Student: How can a small protein grip a site of mostly greasy side chains, with a few polar and charged ones among them? The target is a DUF2505 domain-containing protein from Schaalia.

Target sequence: MRFEHTITYPAPLETVAAMLTDVEYTKGRFAAARVNAKVEAAPANPSSIIARIPLDASLLPEPANRFVPADTVITLTETWEPLSGSTLSGTAVGDFPGLPIRMTSQSQCIEENGVTQRTITGELTVSIPFMGGRIEQMIEGHLGSLVRQEEEFAAHWLTSSE

Starting 84-residue minibinder: QEIDFEDFLEVALKQISNDEDAEELKEEFEEPEKDFAIAYLILSLAPSIGLDDDDDELEEDLEELEGGFEDDFAEIIEDFLRRQ

This is the structural model for those sequences.
């Protein structure tokens, strides 16, 4: 399933680029969403931010808890290219070990009049016979809300960093 | 009224007197049950990765998934019993 979303940041592109590559912004974003993530910049590429989300099977209801392997960790990786003139580009990859989920996205950020617009395009695939498409639609229905929550958090971050 | 796969299967198994037919019915349920459990797991992970903006919305999605499977399971059982 393909998806597209937009985020508007109330800041110039250079400021948004600094925010999106700041590990503390990503830590704050996951904390605001109540996600238990361990966030770090990749050792080989500081513009690549890795969020590791350990799953606790004891918090999942039946039948879900039977299919979470011990020590399962979801990895979300966001990689940003160097700021090039008037454009910032990045990619995101979700790694869901042992689950039939594939999620990738691309972002392009463009500034107009001191405001930055980010366009996110991606692909979500759930490889379950008969149900995958329904699950993809249910997940996509939540992505819009997630994008709006990030937009709000970013606005707060950008206005608090006086 | 969530899916209790064991209750559906147990009721159908009482109508089957042949061990080979009973085992065949159990086998027809294995893949749908596993697929449902994985689908349920995927939706249940939404809060863990920040995809849950309202607990009521997630619960509605899980109920919709359960209801769809309940209908599918009943149909599998009815088709199997018609073939016997």
């Amino acid at each position: 399933m393909r998806f597209e979303h937009t985020i508007t940041y109330p800041a110039p592109l250079e400021t948004v680029a600094a925010m999106l590559t700041d590990v503390e912004y990503t830590k704050g974003r996951f904390a605001a969403a109540r996600v238990n993530a361990k966030v770090e910049a990749a050792p080989a590429n500081p513009s690549s931010i890795i969020a590791r989300i350990p799953l606790d099977a004891s918090l999942l209801p039946e039948p879900a808890n039977r299919f979470v392997p011990a020590d399962t960790v979801i990895t979300l990786t966001e990689t940003w290219e160097p700021l090039s003139g008037s454009t910032l580009s990045g990619t995101a990859v979700g790694d869901f070990p042992g689950l039939p989920i594939r999620m990738t996205s691309q972002s392009q950020c463009i500034e107009e009049n001191g405001v930055t617009q980010r366009t996110i395009t991606g692909e979500l695939t759930v490889s379950i016979p008969f149900m995958g498409g329904r699950i993809e639609q249910m997940i996509e229905g939540h992505l819009g809300s997630l994008v709006r929550q990030e937009e709000e958090f970013a606005a707060h971050w950008l206005t608090s960093s006086e | 009224q969530e899916i209790d796969f064991e209750d559906f299967l147990e009721v159908a198994l009482k109508q089957i007197s042949n061990d080979e037919d009973a085992e065949e019915l159990k086998e027809e349920f294995e893949e749908p049950e596993k697929d449902f459990a994985i689908a349920y797991l995927i939706l249940s992970l939404a809060p863990s990765i920040g995809l849950d903006d309202d607990d009521d919305e997630l619960e509605e999605d899980l109920e919709e998934l359960e209801g769809g499977f309940e209908d599918d399971f009943a149909e599998i059982i009815e088709d199997f019993l018609r073939r016997q």

Tutor: It must fit the nonpolar surface without stranding polar groups away from water. All structures and binding changes here are computed, not measured. Each variant is compared with the parent, the best design so far.

Student: If K14E, K34F, L41I and G68F were made, would binding suffer?

Tutor: Yes, predicted binding suffers, and no reliable pose emerges. Binder Leu41, in helix 2, originally nestles against target Ala64, Phe67, Val68 and Leu99, while the other positions contribute little contact. Isoleucine's branching may fit poorly, but no edit is isolated.

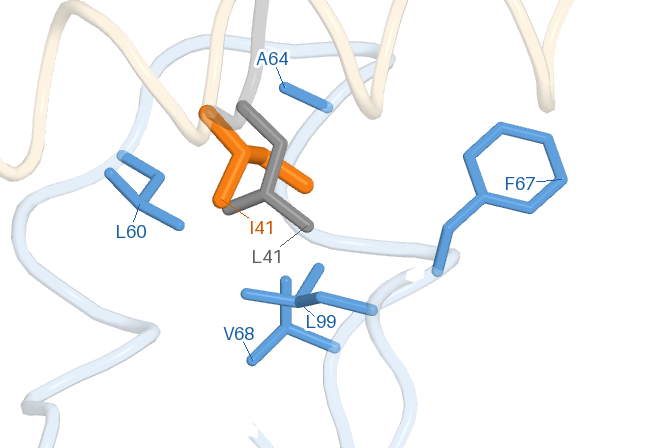
L41I beside target Phe67, Val68 and Leu99, with the old side chain gray, the new orange and target residues blue. The close-ups each come from a single predicted structure, whose polar contacts are dashed; only those that persist from model to model count as bonds in the text.

Student: After E33I, L45M, I49L and L58W, does binding go down?

Tutor: No, it stays about level in the model, so the parent stands. Binder Met45 trades target Leu60 for Leu99, Leu49 loses target Phe96, and Trp58 reaches target His142. Gains and losses may cancel.

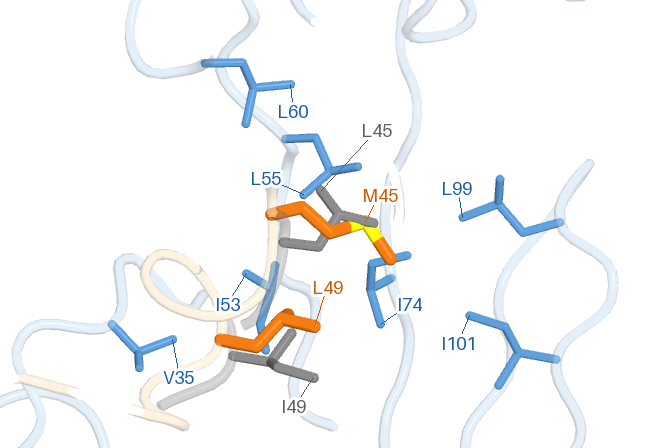
L45M and I49L near target Ile53, Leu55, Ile74 and Leu99.

Student: After D35Y, does the binder bind more or less avidly?

Tutor: Less avidly, the prediction suggests, with its placement uncertain. Binder Asp35, in helix 2, rests against target Ile128; a bulky ring may crowd that loop.

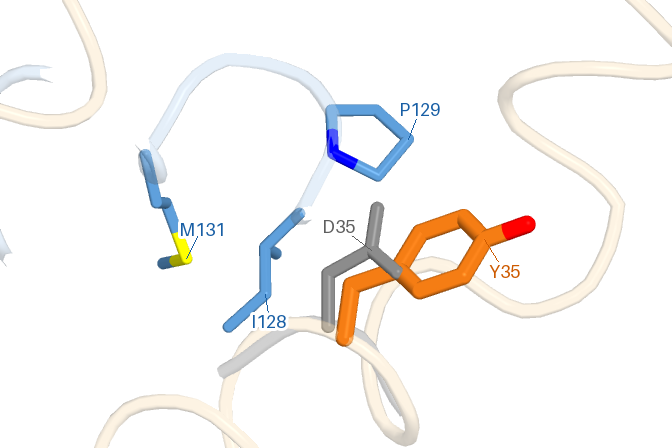
D35Y beside target Ile128, Pro129 and Met131.

Student: True or false: L43I would cost some binding.

Tutor: False; predicted binding is retained, and the parent stays. Either side chain on the binder's helix 2 meets target Ile135 and Met138, so this greasy patch seems to accept both shapes.

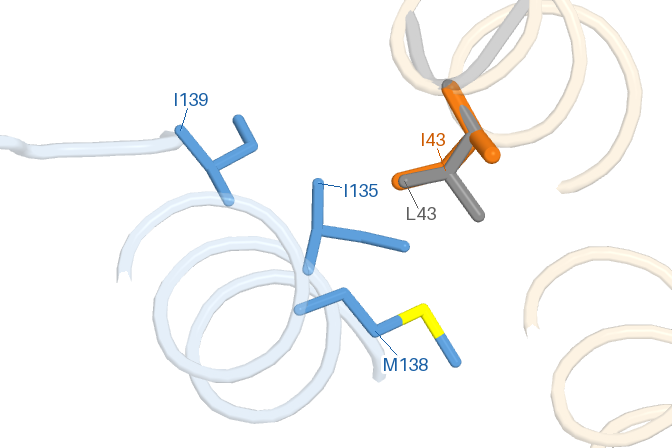
L43I against target Ile135, Met138 and Ile139.

Student: Is D53S likely to strengthen binding?

Tutor: No, it is predicted to be neutral and is not kept. This binder loop residue grazes target Gln149 as aspartate and His142 as serine, so its charge seems dispensable.

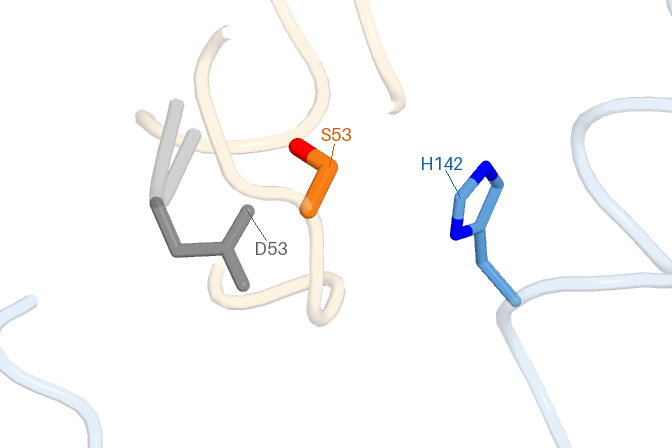
D53S near target His142, with the old binder laid onto the new pose.

Student: Do L41I, L43H, D61Y and L65H strengthen the binder's hold?

Tutor: No, predicted binding gets far weaker, with no trustworthy pose. Binder Leu43 and Leu65 both cover target Ile135, which polar histidines probably suit poorly. Binder Asp61, whose hydrogen bond goes to target His142, is replaced too, so blame cannot be assigned.

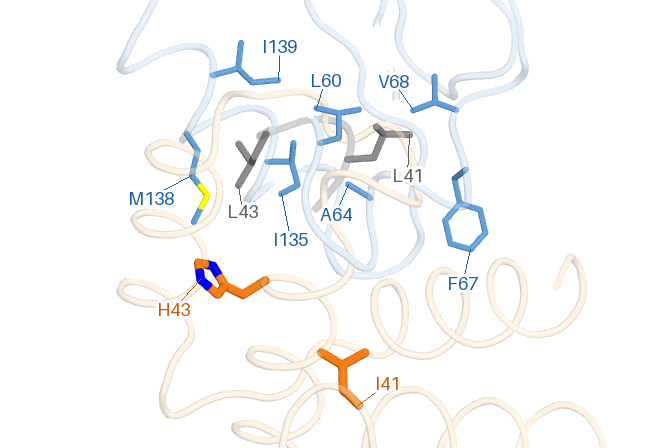
L41I and L43H near target Phe67, Val68, Ile135 and Met138, with the variant laid onto the parent's pose.

Student: If D35M, G50E, D53L and L58E were made, would binding suffer?

Tutor: Yes, computed binding suffers, and the arrangement is unresolved. Binder Asp35 again grows beside target Ile128, while Gly50, which skims target Val35 and Leu146, gains bulk and charge. Either could disturb the fit.

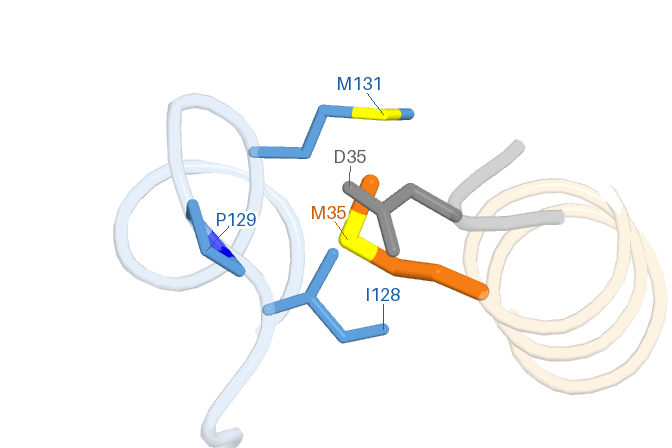
D35M beside target Ile128, Pro129 and Met131.

Student: Does binding drop after S44Q?

Tutor: Yes, it drops in the model, which finds no convincing pose. Binder Ser44, in helix 2, just brushes target Leu60, Pro61 and Ala64. There may be too little room for glutamine.

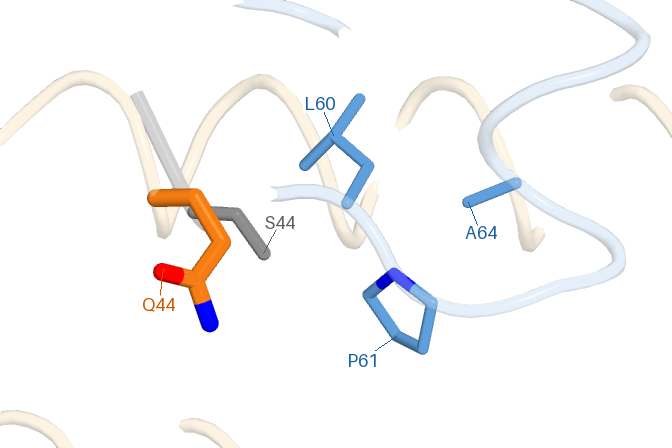
S44Q near target Leu60, Pro61 and Ala64.

Student: With E33L, L43I, D53E and G68F, is binding more or less avid?

Tutor: More avid, by prediction, and this becomes the parent. In helix 3, binder Gly68 hardly reaches target Arg134, whereas Phe68 lies against target Met131. Binder Ile43 keeps its partners, Glu53 remains peripheral, and Leu33 has no lasting contact. Ring packing on methionine is a plausible gain, though G68F also appears in an earlier losing combination.

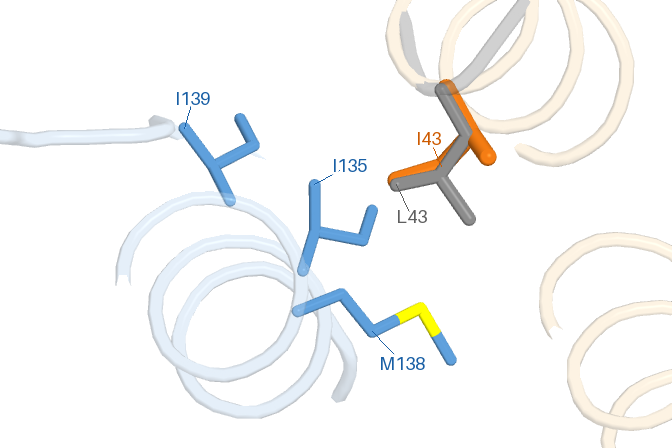
L43I among target Ile135, Met138 and Ile139.

Student: True or false: I38L would cost some binding.

Tutor: False; it gains predicted binding and is carried forward. Binder residue 38 keeps target Pro100 but leaves Ile128, while binder Ala37 picks up target Pro63. Leucine favors helices and may seat helix 2 better; the contacts alone don't explain it.

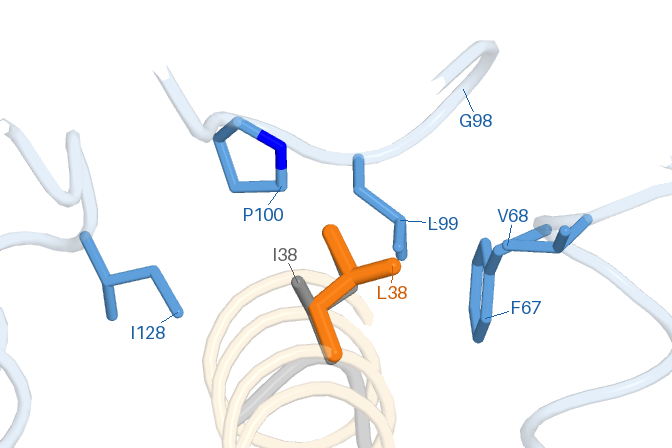
I38L near target Leu99, Pro100 and Ile128.

Student: Are E30N, L41I, L45F and F68Y likely to strengthen binding?

Tutor: No, they are expected to weaken it. Binder Ile41 still fills its hydrophobic patch, Phe45 trades target Ile74 for Asp56 and Leu60, and Tyr68 adds target Phe130. However, contacts with target Pro63, His142 and Leu146 disappear elsewhere, perhaps outweighing those additions.

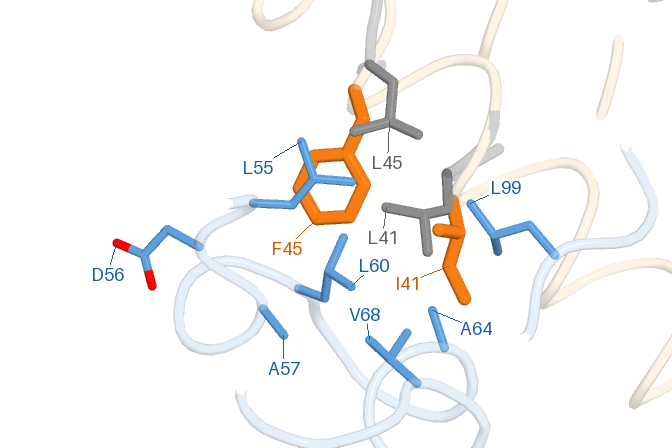
L41I and L45F among target Leu55, Asp56, Leu60, Val68 and Leu99.

Student: Does L51G strengthen the hold?

Tutor: No, modelled binding gets weaker. The binder's loop residue Leu51 leans on target Leu146, whereas glycine merely skims target Ala33, Val35 and Gln149. Losing that nonpolar contact and loosening the loop probably both matter.

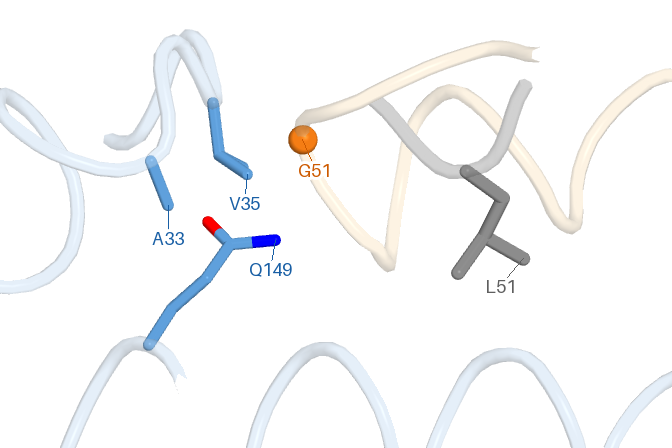
L51G near target Ala33, Val35 and Gln149, with the old binder laid onto the new pose.

Student: If D35T, I49A, L51G and E57L were made, would binding suffer?

Tutor: Yes, severely in the prediction, and the binder shifts. Its Thr35 keeps target Ile128, but Gly51 again gives up target Leu146, and Leu57 scarcely meets target His142, where glutamate rested. A backbone hydrogen bond from binder Ala49 to target Gln149 apparently cannot compensate.

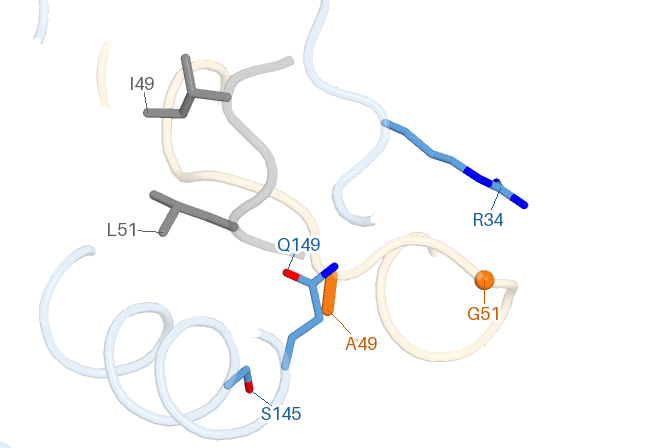
I49A and L51G near target Arg34, Ser145 and Gln149, with the old binder laid onto the new pose.

Student: After L38M, S48D and E57M, does binding go down?

Tutor: Yes, computed binding falls sharply, leaving no dependable pose. The binder residues contacting target Pro100 and His142 both change. Replacing binder Ser48 also puts a charge near target Val35, Ile53 and Leu59, where shedding water could be costly.

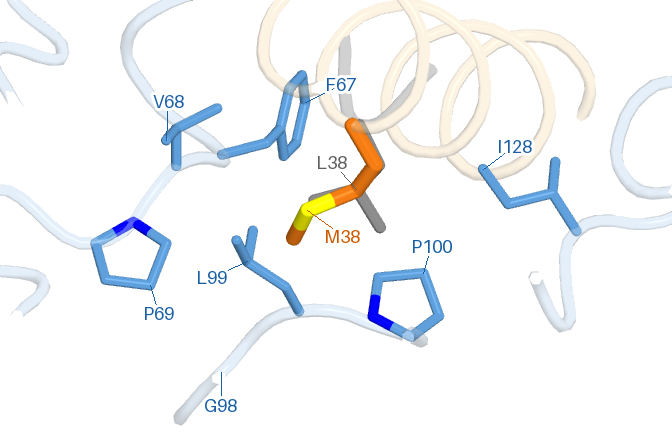
L38M near target Phe67, Leu99, Pro100 and Ile128.

Student: After L41F, D52N, E64K and F68L, is binding more or less avid?

Tutor: Less avid, the model suggests. Binder Phe41 keeps most of leucine's partners and Asn52 hydrogen-bonds to target His142, but Leu68 leaves target Met131. Binder Lys64 also forfeits glutamate's salt bridge to target Arg134 and may repel it.

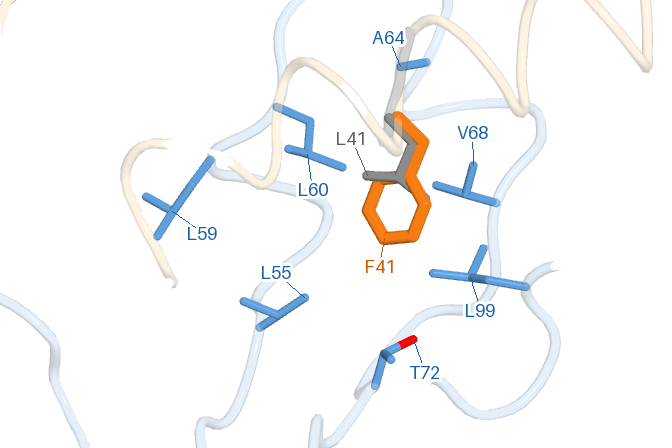
L41F among target Leu60, Val68 and Leu99.

Student: True or false: A37R, D52K, D61Q and E64Y would cost some binding.

Tutor: False; predicted binding improves, making this the parent. The pose shifts: binder Arg37 keeps target Phe67, Gln61 switches its hydrogen bond from target His142 to Arg134, and Tyr64 replaces the salt bridge with packing on target Met131 and Arg134. Binder Glu2 and Asp4 take over from Glu6 in pairing with target Arg66. No single edit can be credited.

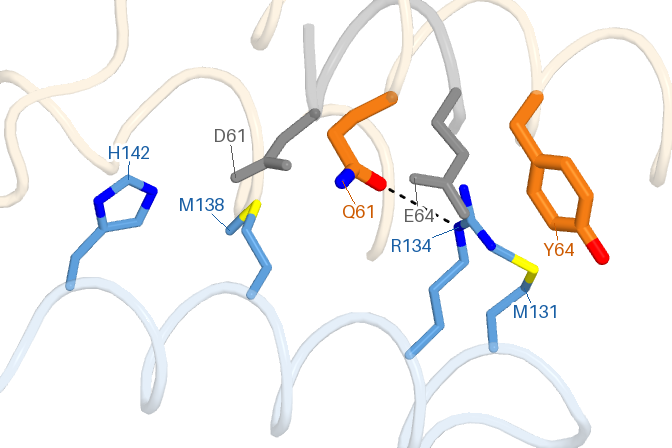
E64Y and D61Q near target Met131, Arg134, Met138 and His142.

Student: Are K26R, Y64E and L65I likely to strengthen binding?

Tutor: Yes, the model favors them, and they enter the parent. Binder Glu64 restores the salt bridge to target Arg134, Ile65 moves from target Met131 to Met138, and Gln61 hydrogen-bonds to target His142. Binder Arg26 makes no persistent contact, so the gain plausibly comes from helix 3.

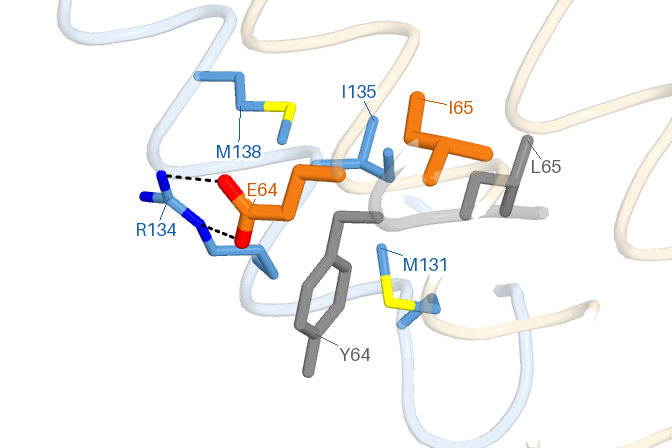
Y64E and L65I near target Met131, Arg134, Ile135 and Met138.

Student: Does Q61D strengthen the hold?

Tutor: No, predicted binding stays roughly where it was, so glutamine remains. Binder Asp61 still touches target Met138 but lacks the hydrogen bond to His142, suggesting that bond is not essential.

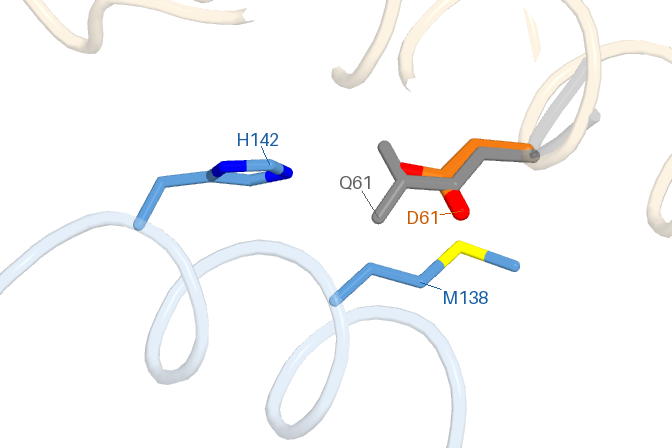
Q61D beside target Met138 and His142.

Student: Which design comes out best, and what does this target want?

Tutor: The current parent, with a confidently modelled interface and far better predicted binding than the start. It carries K26R, E33L, A37R, I38L, L43I, D52K, D53E, D61Q, L65I and G68F.

Final sequence: QEIDFEDFLEVALKQISNDEDAEELREEFEEPLKDFRLAYLIISLAPSIGLKEDDDELEEQLEEIEGFFEDDFAEIIEDFLRRQ

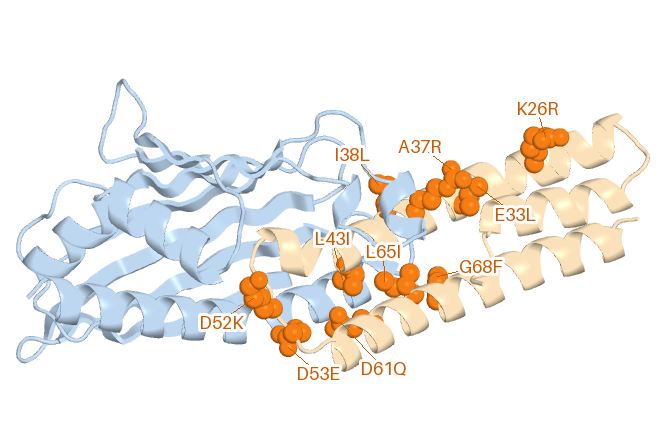
The final complex, with the target pale blue, the binder pale orange and side chains that differ from the start as orange spheres.

Tutor: The predictions favor a nonpolar face on binder helix 2: Leu38 and Ile42 on target Pro100, Leu41 on target Phe67, Val68 and Leu99, Leu45 on target Leu55 and Leu60, and leucine or isoleucine at 43 on target Ile135 and Met138. Binder Leu51 should keep covering target Leu146, while Ile65, Phe68 and Phe69 in helix 3 meet the target's methionines.

Around these, the best design places polar groups: binder Asp4 at target Arg66, Glu64 at target Arg134, and Glu53, Glu57 and Gln61 at target His142. Binder positions 53 and 61 tolerate some change, and tyrosine at 64 also appears in an improved variant.

The clearest things to avoid are tyrosine at binder position 35, glutamine at 44 and glycine at 51, each predicted to weaken binding alone. Replacing binder Leu41 or Glu57, or putting polar side chains against the greasy patches, also looks risky, though that evidence comes from combined edits.